Designing a minibinder for a Meloidogyne Plus3 protein

The target was a Plus3 domain-containing protein, or possibly one domain of it, from the root-knot nematode Meloidogyne. Its binding site comprised beta strands, their adjoining loops and a neighboring helix.

Target sequence: MSDYDYDDEYEDEQHEEVRHIDDLEPVVLSRGKLIRLAEKSPDKFDDLVRKCFVRILTKTDKATFHSIYRILGVVDTEVPIGKSKYSKRLKVDNRSERTLECIASEPITEDEFYGWVNNAREKEEIIPTISWVKHRAAEIRSALYGSTSNRKSKGRDDDIEEGEIGPSRKKSKK

Starting binder, 77 residues: SEEEEEELFEELAAEEDKATIEEILRALEDDFDLSPRQARRIILGLLKKIAAAKASGGASSVTHFDPETGIRITFKL

The predicted pose of the binder on its target:
């Protein structure tokens, strides 16, 4: 009776799928951004990065490979270096986990984007919509900046005084 | 034409170090989750570019891009 399947990104079928590299870029996560997300929002890291994208670099003795992958999941491990750092690994398909050192810092290219789309269609993977990308990018932005902007984002008058930086509040009094 | 492509694969692969080609094949199958057929198709494309670059001389590497998978391979000559 309660066998109800629910998948949010599948429900946005009427929105246009990403068609150009710029449509996807806001959710292509560099190594640095991944590290900052893990530090700033450890509780939400898995949800924020799941279904986002990374550019993976692989090397053999004579060849270097580049491709993009969608993040399927996250595995947490203890960080052996430093006391406040964590080592997270990304499951980018069912076969392997990738450390953050394997994630490129450089942006993806157009041919990598179109190749991913072609491969995703062949494997019947979901191609994200532009609307989904914008929403997830906003969530990521909020996680990176939402809890550390102690200036005025909360603006409550009682901050106790505050060292109010906003220019307008005091003017209303006199 | 499939038989011709397989013969070409073997001919061109024979010009390269066998362990090198096997390492690339394994990376494509294991790290990029490709079928053996997809991996051999990509390697054939790479081998054609290697052969062309050696015939021209002067290049220190070649790059092969596979549009069906989005994988880019840069190979040191």
């Amino acid at each position: 009776m309660s066998d109800y399947d629910y998948d949010d990104e599948y429900e946005d079928e009427q929105h246009e799928e990403v068609r150009h590299i710029d449509d996807l870029e806001p959710v292509v996560l560099s190594r640095g951004k991944l590290i900052r997300l893990a530090e700033k929002s450890p509780d939400k890291f898995d949800d924020l990065v799941r279904k986002c994208f990374v550019r993976i670099l692989t090397k053999t003795d004579k060849a270097t490979f580049h491709s993009i992958y969608r993040i399927l999941g996250v595995v947490d491990t203890e960080v052996p270096i430093g006391k406040s750092k964590y080592s997270k690994r990304l499951k980018v398909d069912n076969r392997s986990e990738r450390t953050l050192e394997c994630i490129a810092s450089e942006p993806i290219t157009e041919d990598e984007f179109y190749g991913w789309v072609n491969n995703a269609r062949e494997k019947e993977e979901i191609i994200p919509t532009i609307s989904w990308v914008k929403h997830r990018a906003a969530e990521i932005r909020s996680a990176l900046y939402g809890s550390t902007s102690n200036r005025k984002s909360k603006g409550r008058d009682d901050d106790i005084e505050e060292g109010e930086i906003g220019p307008s509040r005091k003017k209303s009094k006199k | 034409s499939e038989e011709e492509e397989e013969e070409l694969f073997e001919e061109l692969a024979a010009e390269e170090d066998k362990a090198t080609i096997e390492e690339i094949l394994r990376a494509l199958e294991d790290d990029f989750d490709l079928s053996p057929r997809q991996a051999r198709r990509i390697i054939l494309g790479l081998l054609k570019k290697i052969a062309a670059a050696k015939a021209s001389g002067g290049a220190s590497s070649v790059t092969h891009f596979d549009p069906e998978t989005g994988i880019r391979i840069t190979f040191k000559l």

The binder's second helix lay against target Thr58, Thr60, Ala63 and Phe65, while its second strand paired with the target backbone from Lys62 to His66. All structures and binding outcomes here came from computation, not experiment. Each variant was built on, and compared with, the best design so far, called the incumbent.

The first variant, F65K, replaced a phenylalanine in the binder's first strand that rested on target Asp111. It was predicted to be strongly deleterious and was discarded. No reliable bound arrangement emerged, so the lysine's contacts were unknown. Although a positive charge might seem suited to an aspartate, the site may have needed nonpolar packing instead.

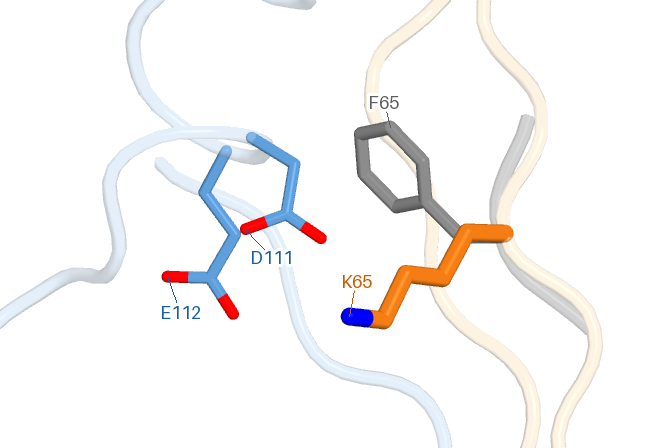
F65K laid onto the earlier pose near target Asp111 and Glu112, with the old side chain gray, the new one orange and target residues blue. In every panel, a dashed line is a polar contact in that particular model; the text follows the consensus of the predictions, so the two can differ.

R72S changed a second-strand arginine that hydrogen-bonded to target Thr109, paired with the backbone of His66 and lay close to Arg55. Predicted affinity increased, and this variant became the incumbent. Serine retained only the backbone pairing. Relief of repulsion from target Arg55 probably outweighed the lost bond to Thr109 in this setting.

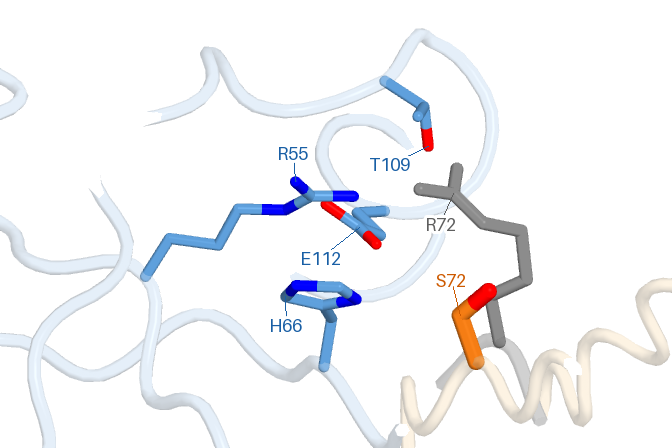
R72S with target Arg55, His66, Thr109 and Glu112.

In I24M/D33G/F75Y, the binder's helical Ile24 had touched target Ala63 and Phe65, its loop residue Asp33 had grazed Asn94, and its strand residue Phe75 had leaned on Lys62. The combination was predicted to bind better and was carried forward. Met24 and Tyr75 kept the same partners, Gly33 made no lasting contact, and binder Ser72 gained a hydrogen bond to target Glu112. A flexible methionine or a freer loop may have eased the fit, but no single replacement could be credited.

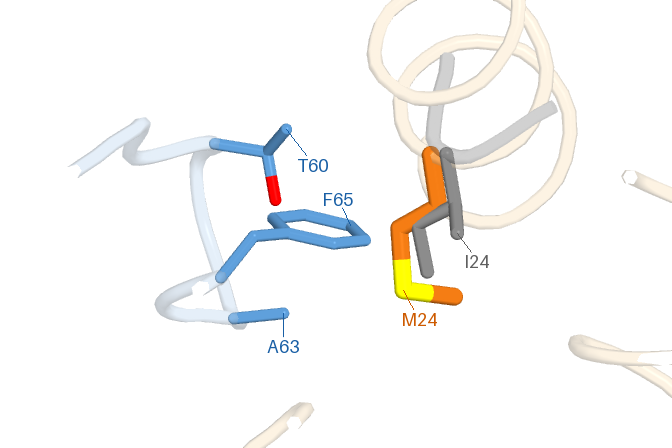
I24M with target Thr60, Ala63 and Phe65.

Next came F32Y/P67Y/S72L/I73V. The binder's helical Phe32 had sat against target Thr58, Phe65 and Ser67, and its loop residue Pro67 had brushed Asn119. Its Ser72 had bonded to target His66 and Glu112, and its Ile73 had touched target Phe65. The set was computed to be highly unfavorable and was dropped. Tyr32 now hydrogen-bonded to the target backbone, Tyr67 reached target Asn119, Glu122 and Lys123, and Val73 stayed on Phe65, while Leu72 lost the bond to Glu112. Burying a hydroxyl or losing that bond might have been costly; either way, new contacts did not ensure a better prediction.

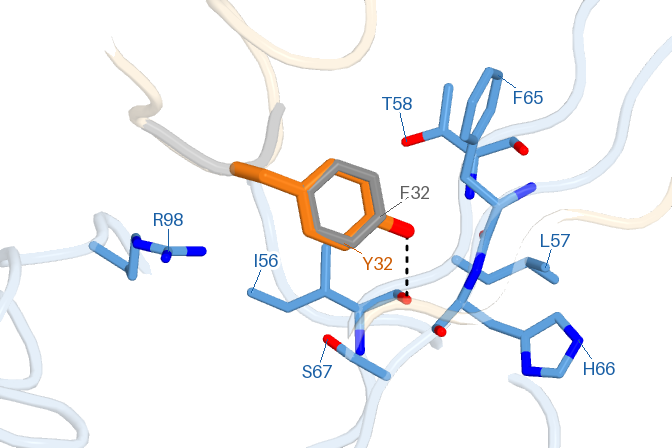
F32Y, with the old binder laid onto the new pose, near target Ile56, Thr58, Phe65, His66 and Arg98.

F32L altered only the binder ring lying on target Thr58, Phe65 and Ser67. Predicted affinity decreased sharply, so phenylalanine stayed. Leucine touched target Phe65 and Tyr69 but not Thr58 or Ser67. Binder Ala27 also left target Phe65, and Ser72 lost its bond to Glu112. Together with the tyrosine variant, this suggested that the helix was best seated by a flat ring without a polar tip.

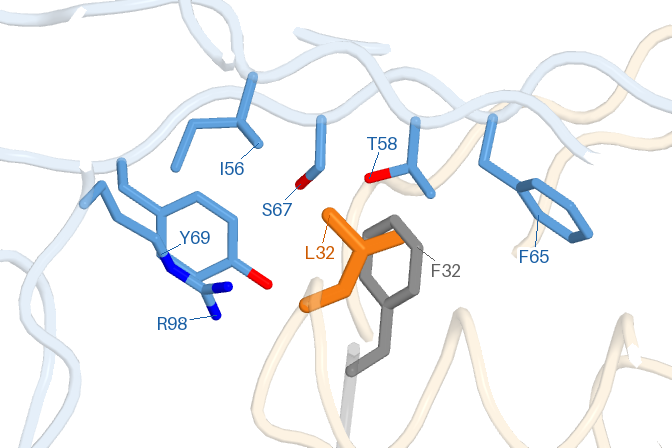
F32L with target Thr58, Phe65, Ser67 and Tyr69.

T20Y/F65N/G70Y/Y75W involved binder Thr20 and Tyr75, both against target Lys62; binder Phe65, against Asp111 and Glu112; and binder Gly70, whose backbone bonded to Ser67. The variant was predicted to bind far worse and was set aside. Tyr20 and Trp75 still met target Lys62, and Tyr70 reached Asn119, Lys123 and Glu125, but Asn65 had no stable partner. Lost packing at binder position 65 would fit the lysine result, although the added bulk elsewhere could also have contributed.

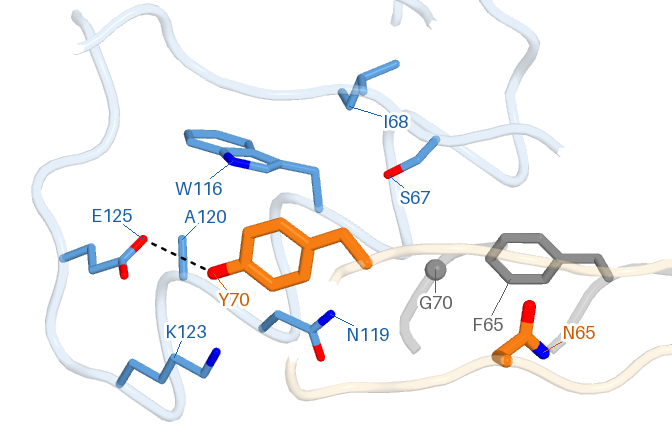
G70Y and F65N with target Ser67, Trp116, Asn119, Lys123 and Glu125.

In A27V/S61T/F65V/D66S, the binder's helical Ala27 had touched target Phe65. In its first strand, Phe65 had covered target Asp111 and Glu112, while Ser61 and Asp66 had no regular partners. These replacements were predicted to improve binding, giving a new incumbent. Val27 reached target Thr58 as well as Phe65, and Val65 preserved the ring's contacts. Ser66 skimmed target Gly115, Thr61 remained free, and the backbone of binder Pro67 bonded to Asn118, although binder Glu23, Asp31 and Gly70 gave up contacts. Fuller packing or the removal of a negative charge near an acidic helix might have helped, but the effects were not separated.

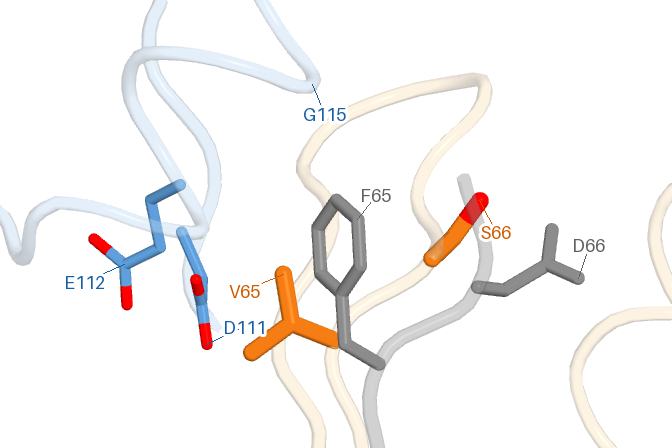
F65V and D66S with target Asp111, Glu112 and Gly115.

A14S/V27A/G33D/Y75F combined three reversions with a replacement in the first helix, outside the interface. Binder Val27 had contacted target Thr58 and Phe65, Gly33 had just reached Arg95, and Tyr75 had rested on Lys62. The result was predicted to be neutral, and the incumbent stood. Ala27 lost Thr58, Asp33 grazed Asn94, Phe75 kept Lys62, and Ser14 found no partner. Unless opposing effects cancelled, none of the three earlier replacements was essential.

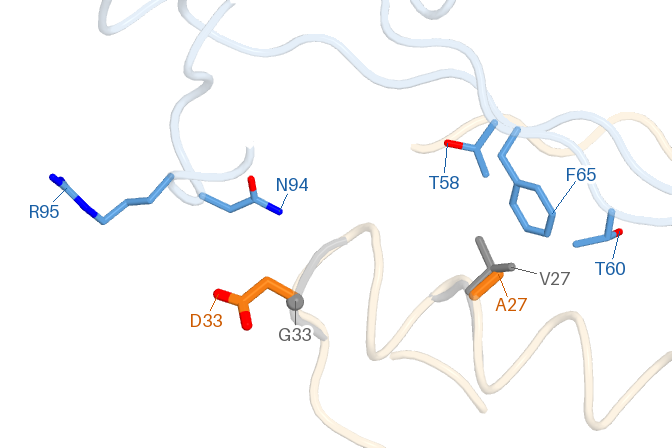
V27A and G33D with target Thr58, Phe65, Asn94 and Arg95.

D30N/E68Q/T74E redistributed charge. Binder Asp30 had lightly touched target Arg95, while binder Glu68 and Thr74 had made backbone bonds to Asn119 and Thr64, respectively. Predicted affinity was essentially unchanged, and the variant was not kept. Asn30 had no persistent contact, and the backbone bonds survived, presumably because they did not depend on these particular side chains.

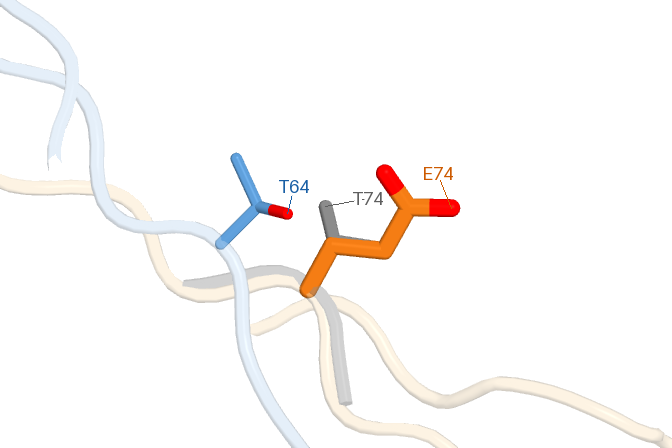
T74E with target Thr64.

G70T added a side chain to the binder's second strand, where glycine had only skimmed target His66, Asp111, Glu112, Gly115 and Trp116. It was predicted to impair binding severely, and glycine was retained. Thr70 bonded to target Ser67 and Ile68 and pressed against Trp116 and Asn119, but binder Val65 lost Glu112 and Pro67 lost its bond to Asn118. The branched side chain probably wedged the binder's hairpin out of position against the target helix.

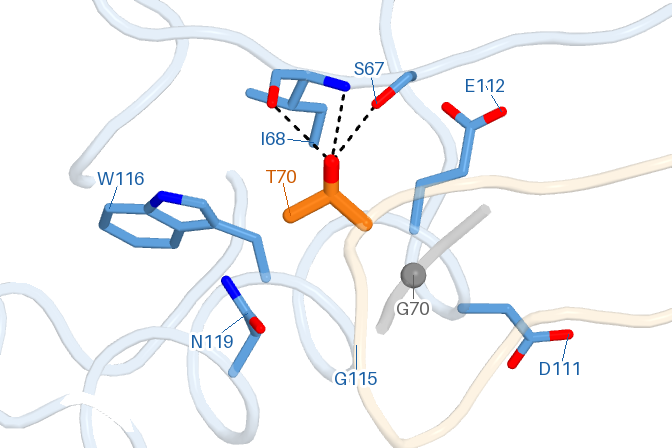
G70T with target Ser67, Ile68, Trp116 and Asn119.

V27P replaced the binder's helical valine beside target Thr58 and Phe65. It was computed to be neutral, so valine remained. Proline kept both partners, although binder Glu23 lost contact with target Thr60. Proline usually strains a helix because it lacks a backbone amide hydrogen, but its compact nonpolar ring apparently served adequately here.

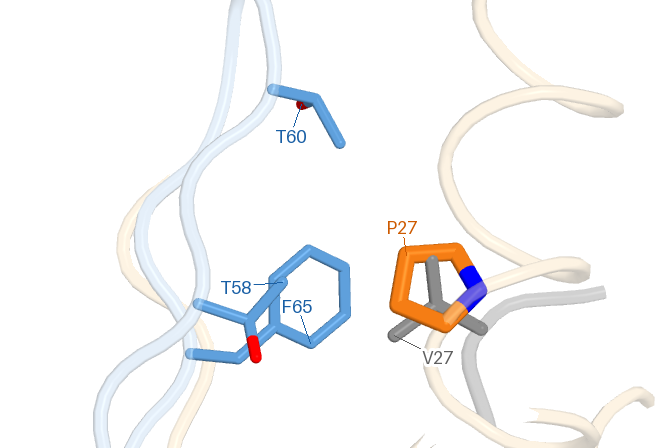
V27P with target Thr58, Thr60 and Phe65.

T20A trimmed a threonine in the same helix that lay against target Lys62. Predicted binding stayed about level, leaving the incumbent in place. Alanine still touched the lysine, suggesting that threonine's hydroxyl and extra methyl group added little.

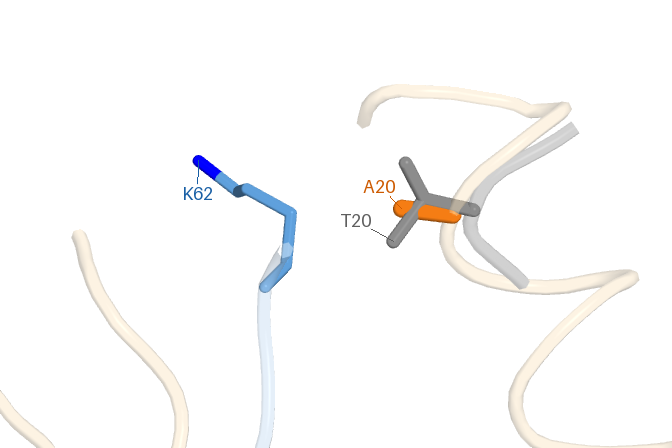
T20A with target Lys62.

T20A/D30N/K76R revisited binder Thr20, on target Lys62, and Asp30, near Arg95. It also changed binder Lys76, which lay against target Lys62 and bonded to it through the backbone. This variant was predicted to be neutral and was not adopted. Ala20 and Asn30 behaved as before. Arg76 kept the backbone bonds and exchanged its packing for a hydrogen bond to the backbone of target Asp61, apparently an even trade.

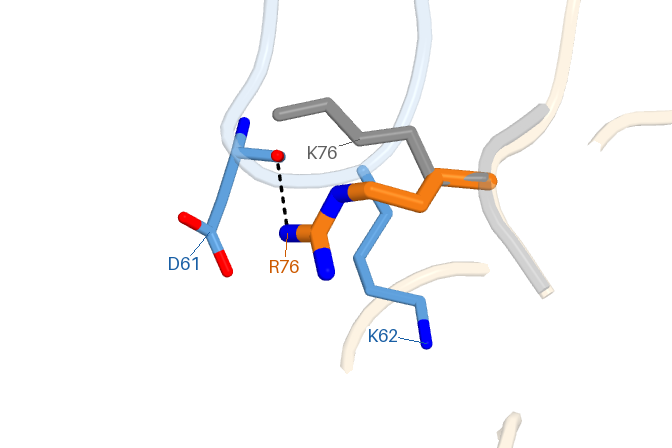
K76R with target Asp61 and Lys62.

In E23K/S66R/T74G/K76Q, binder Glu23 had rested on target Thr60, Ser66 had brushed Gly115, and Thr74 and Lys76 had paired with Thr64 and Lys62. Predicted affinity decreased greatly, and the incumbent held. Lys23 gained a salt bridge to target Asp61, Arg66 still brushed Gly115 and the strand pairing persisted, though Gln76 no longer packed against Lys62, nor Val65 against Glu112. These contacts did not readily explain so large a drop. Glycine, a poor strand former, may have loosened the pairing strand, but it was not tested alone.

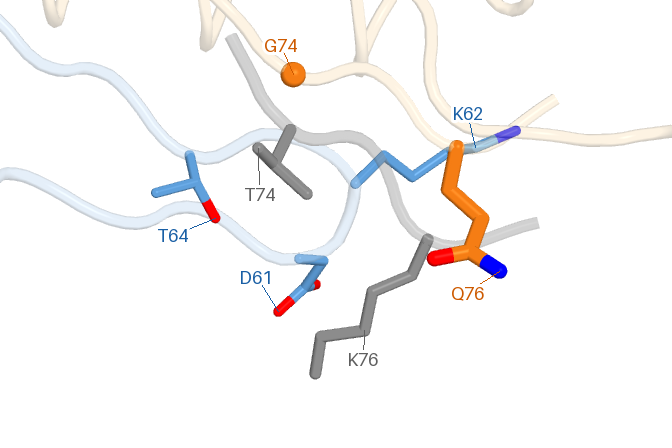
K76Q and T74G with target Asp61, Lys62 and Thr64.

S72N enlarged the binder serine that bonded to target Glu112 and paired with His66. The variant was predicted to bind about equally well, and serine stayed. Asparagine reproduced the same contacts, suggesting that either small, uncharged hydrogen-bond donor suited this spot.

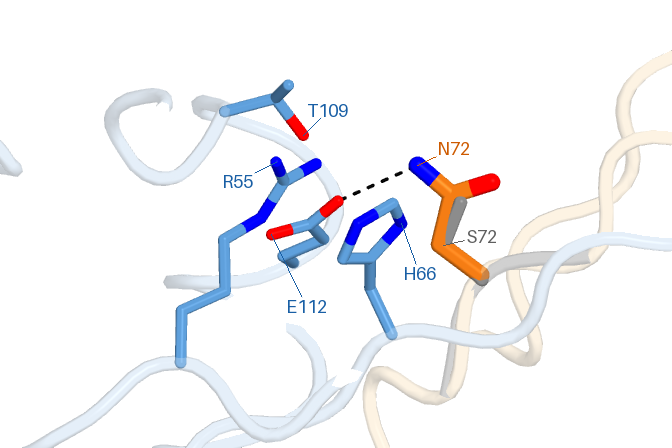
S72N with target Arg55, His66, Thr109 and Glu112.

M24I/D31H/S72R changed binder Met24, on target Ala63 and Phe65; Asp31, whose backbone bonded to Arg98; and Ser72, bonded to His66 and Glu112. Together they were computed to be neutral and were not carried forward. Ile24 kept the same partners, and His31 added contact with target Thr58. Arg72 again approached target Arg55 but now formed a salt bridge with Glu112. That bridge or the accompanying replacements may have offset the repulsion, so arginine's cost seemed to depend on context.

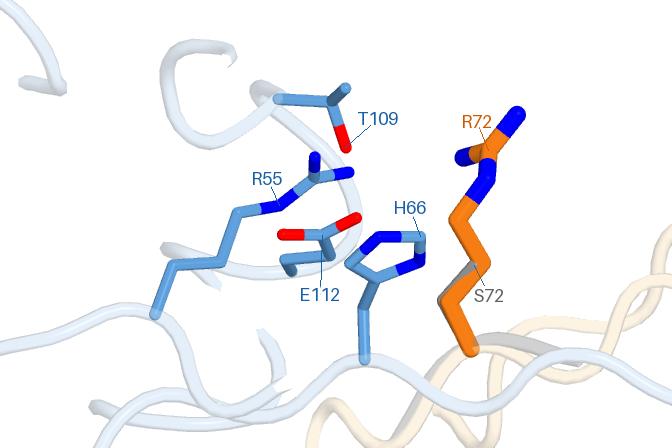
S72R with target Arg55, His66, Thr109 and Glu112.

K76Q alone replaced the binder lysine that paired with and lay against target Lys62. Predicted affinity hardly moved, and the incumbent was kept. Glutamine preserved these contacts, implying that the backbone mattered more than the charge. This replacement by itself therefore did not account for the large loss with E23K/S66R/T74G/K76Q.

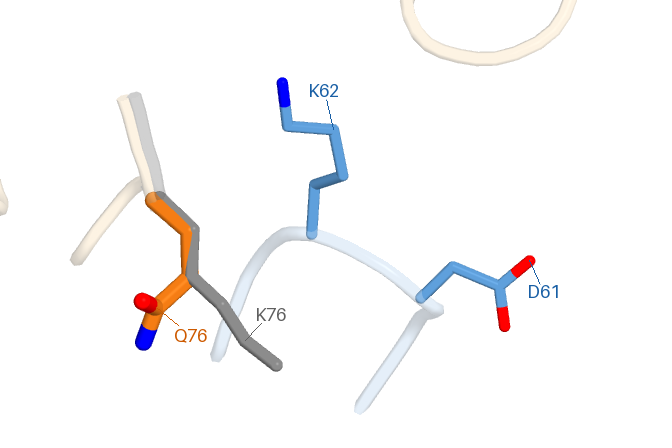
K76Q with target Asp61 and Lys62.

The best design overall carried I24M/A27V/D33G/S61T/F65V/D66S/R72S/F75Y. It was predicted to bind far better than the starting binder, with a confidently modelled interface.

Final sequence: SEEEEEELFEELAAEEDKATIEEMLRVLEDDFGLSPRQARRIILGLLKKIAAAKASGGASTVTHVSPETGISITYKL

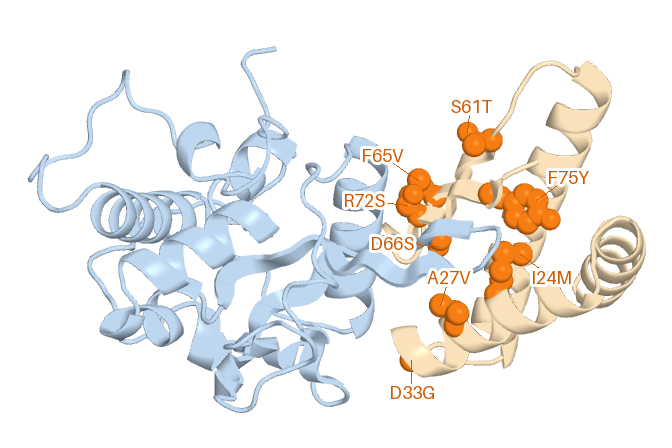
The final complex, with the target pale blue, the binder pale orange and side chains that differ from the start shown as orange spheres.

The predictions favored a binder that surrounded target Phe65 with nonpolar side chains at binder positions 24, 27, 28, 32 and 73. Position 32 did best with phenylalanine, whereas 24 accepted methionine or isoleucine and 27 accepted several compact residues. They also favored backbone pairing from binder positions 72, 74 and 76 to target His66, Thr64 and Lys62. A small, uncharged polar residue suited 72, while 74 and 76 tolerated different polar side chains and 75 took phenylalanine or tyrosine. Against the target helix, the preferred binder residues were valine or phenylalanine at 65 and glycine at 70.

The clearest things to avoid, by prediction, were leucine at binder position 32, lysine at 65 and threonine at 70. Tyrosine at 32 or 70, asparagine at 65, leucine at 72 and glycine at 74 were also suspect, although each appeared only alongside other replacements.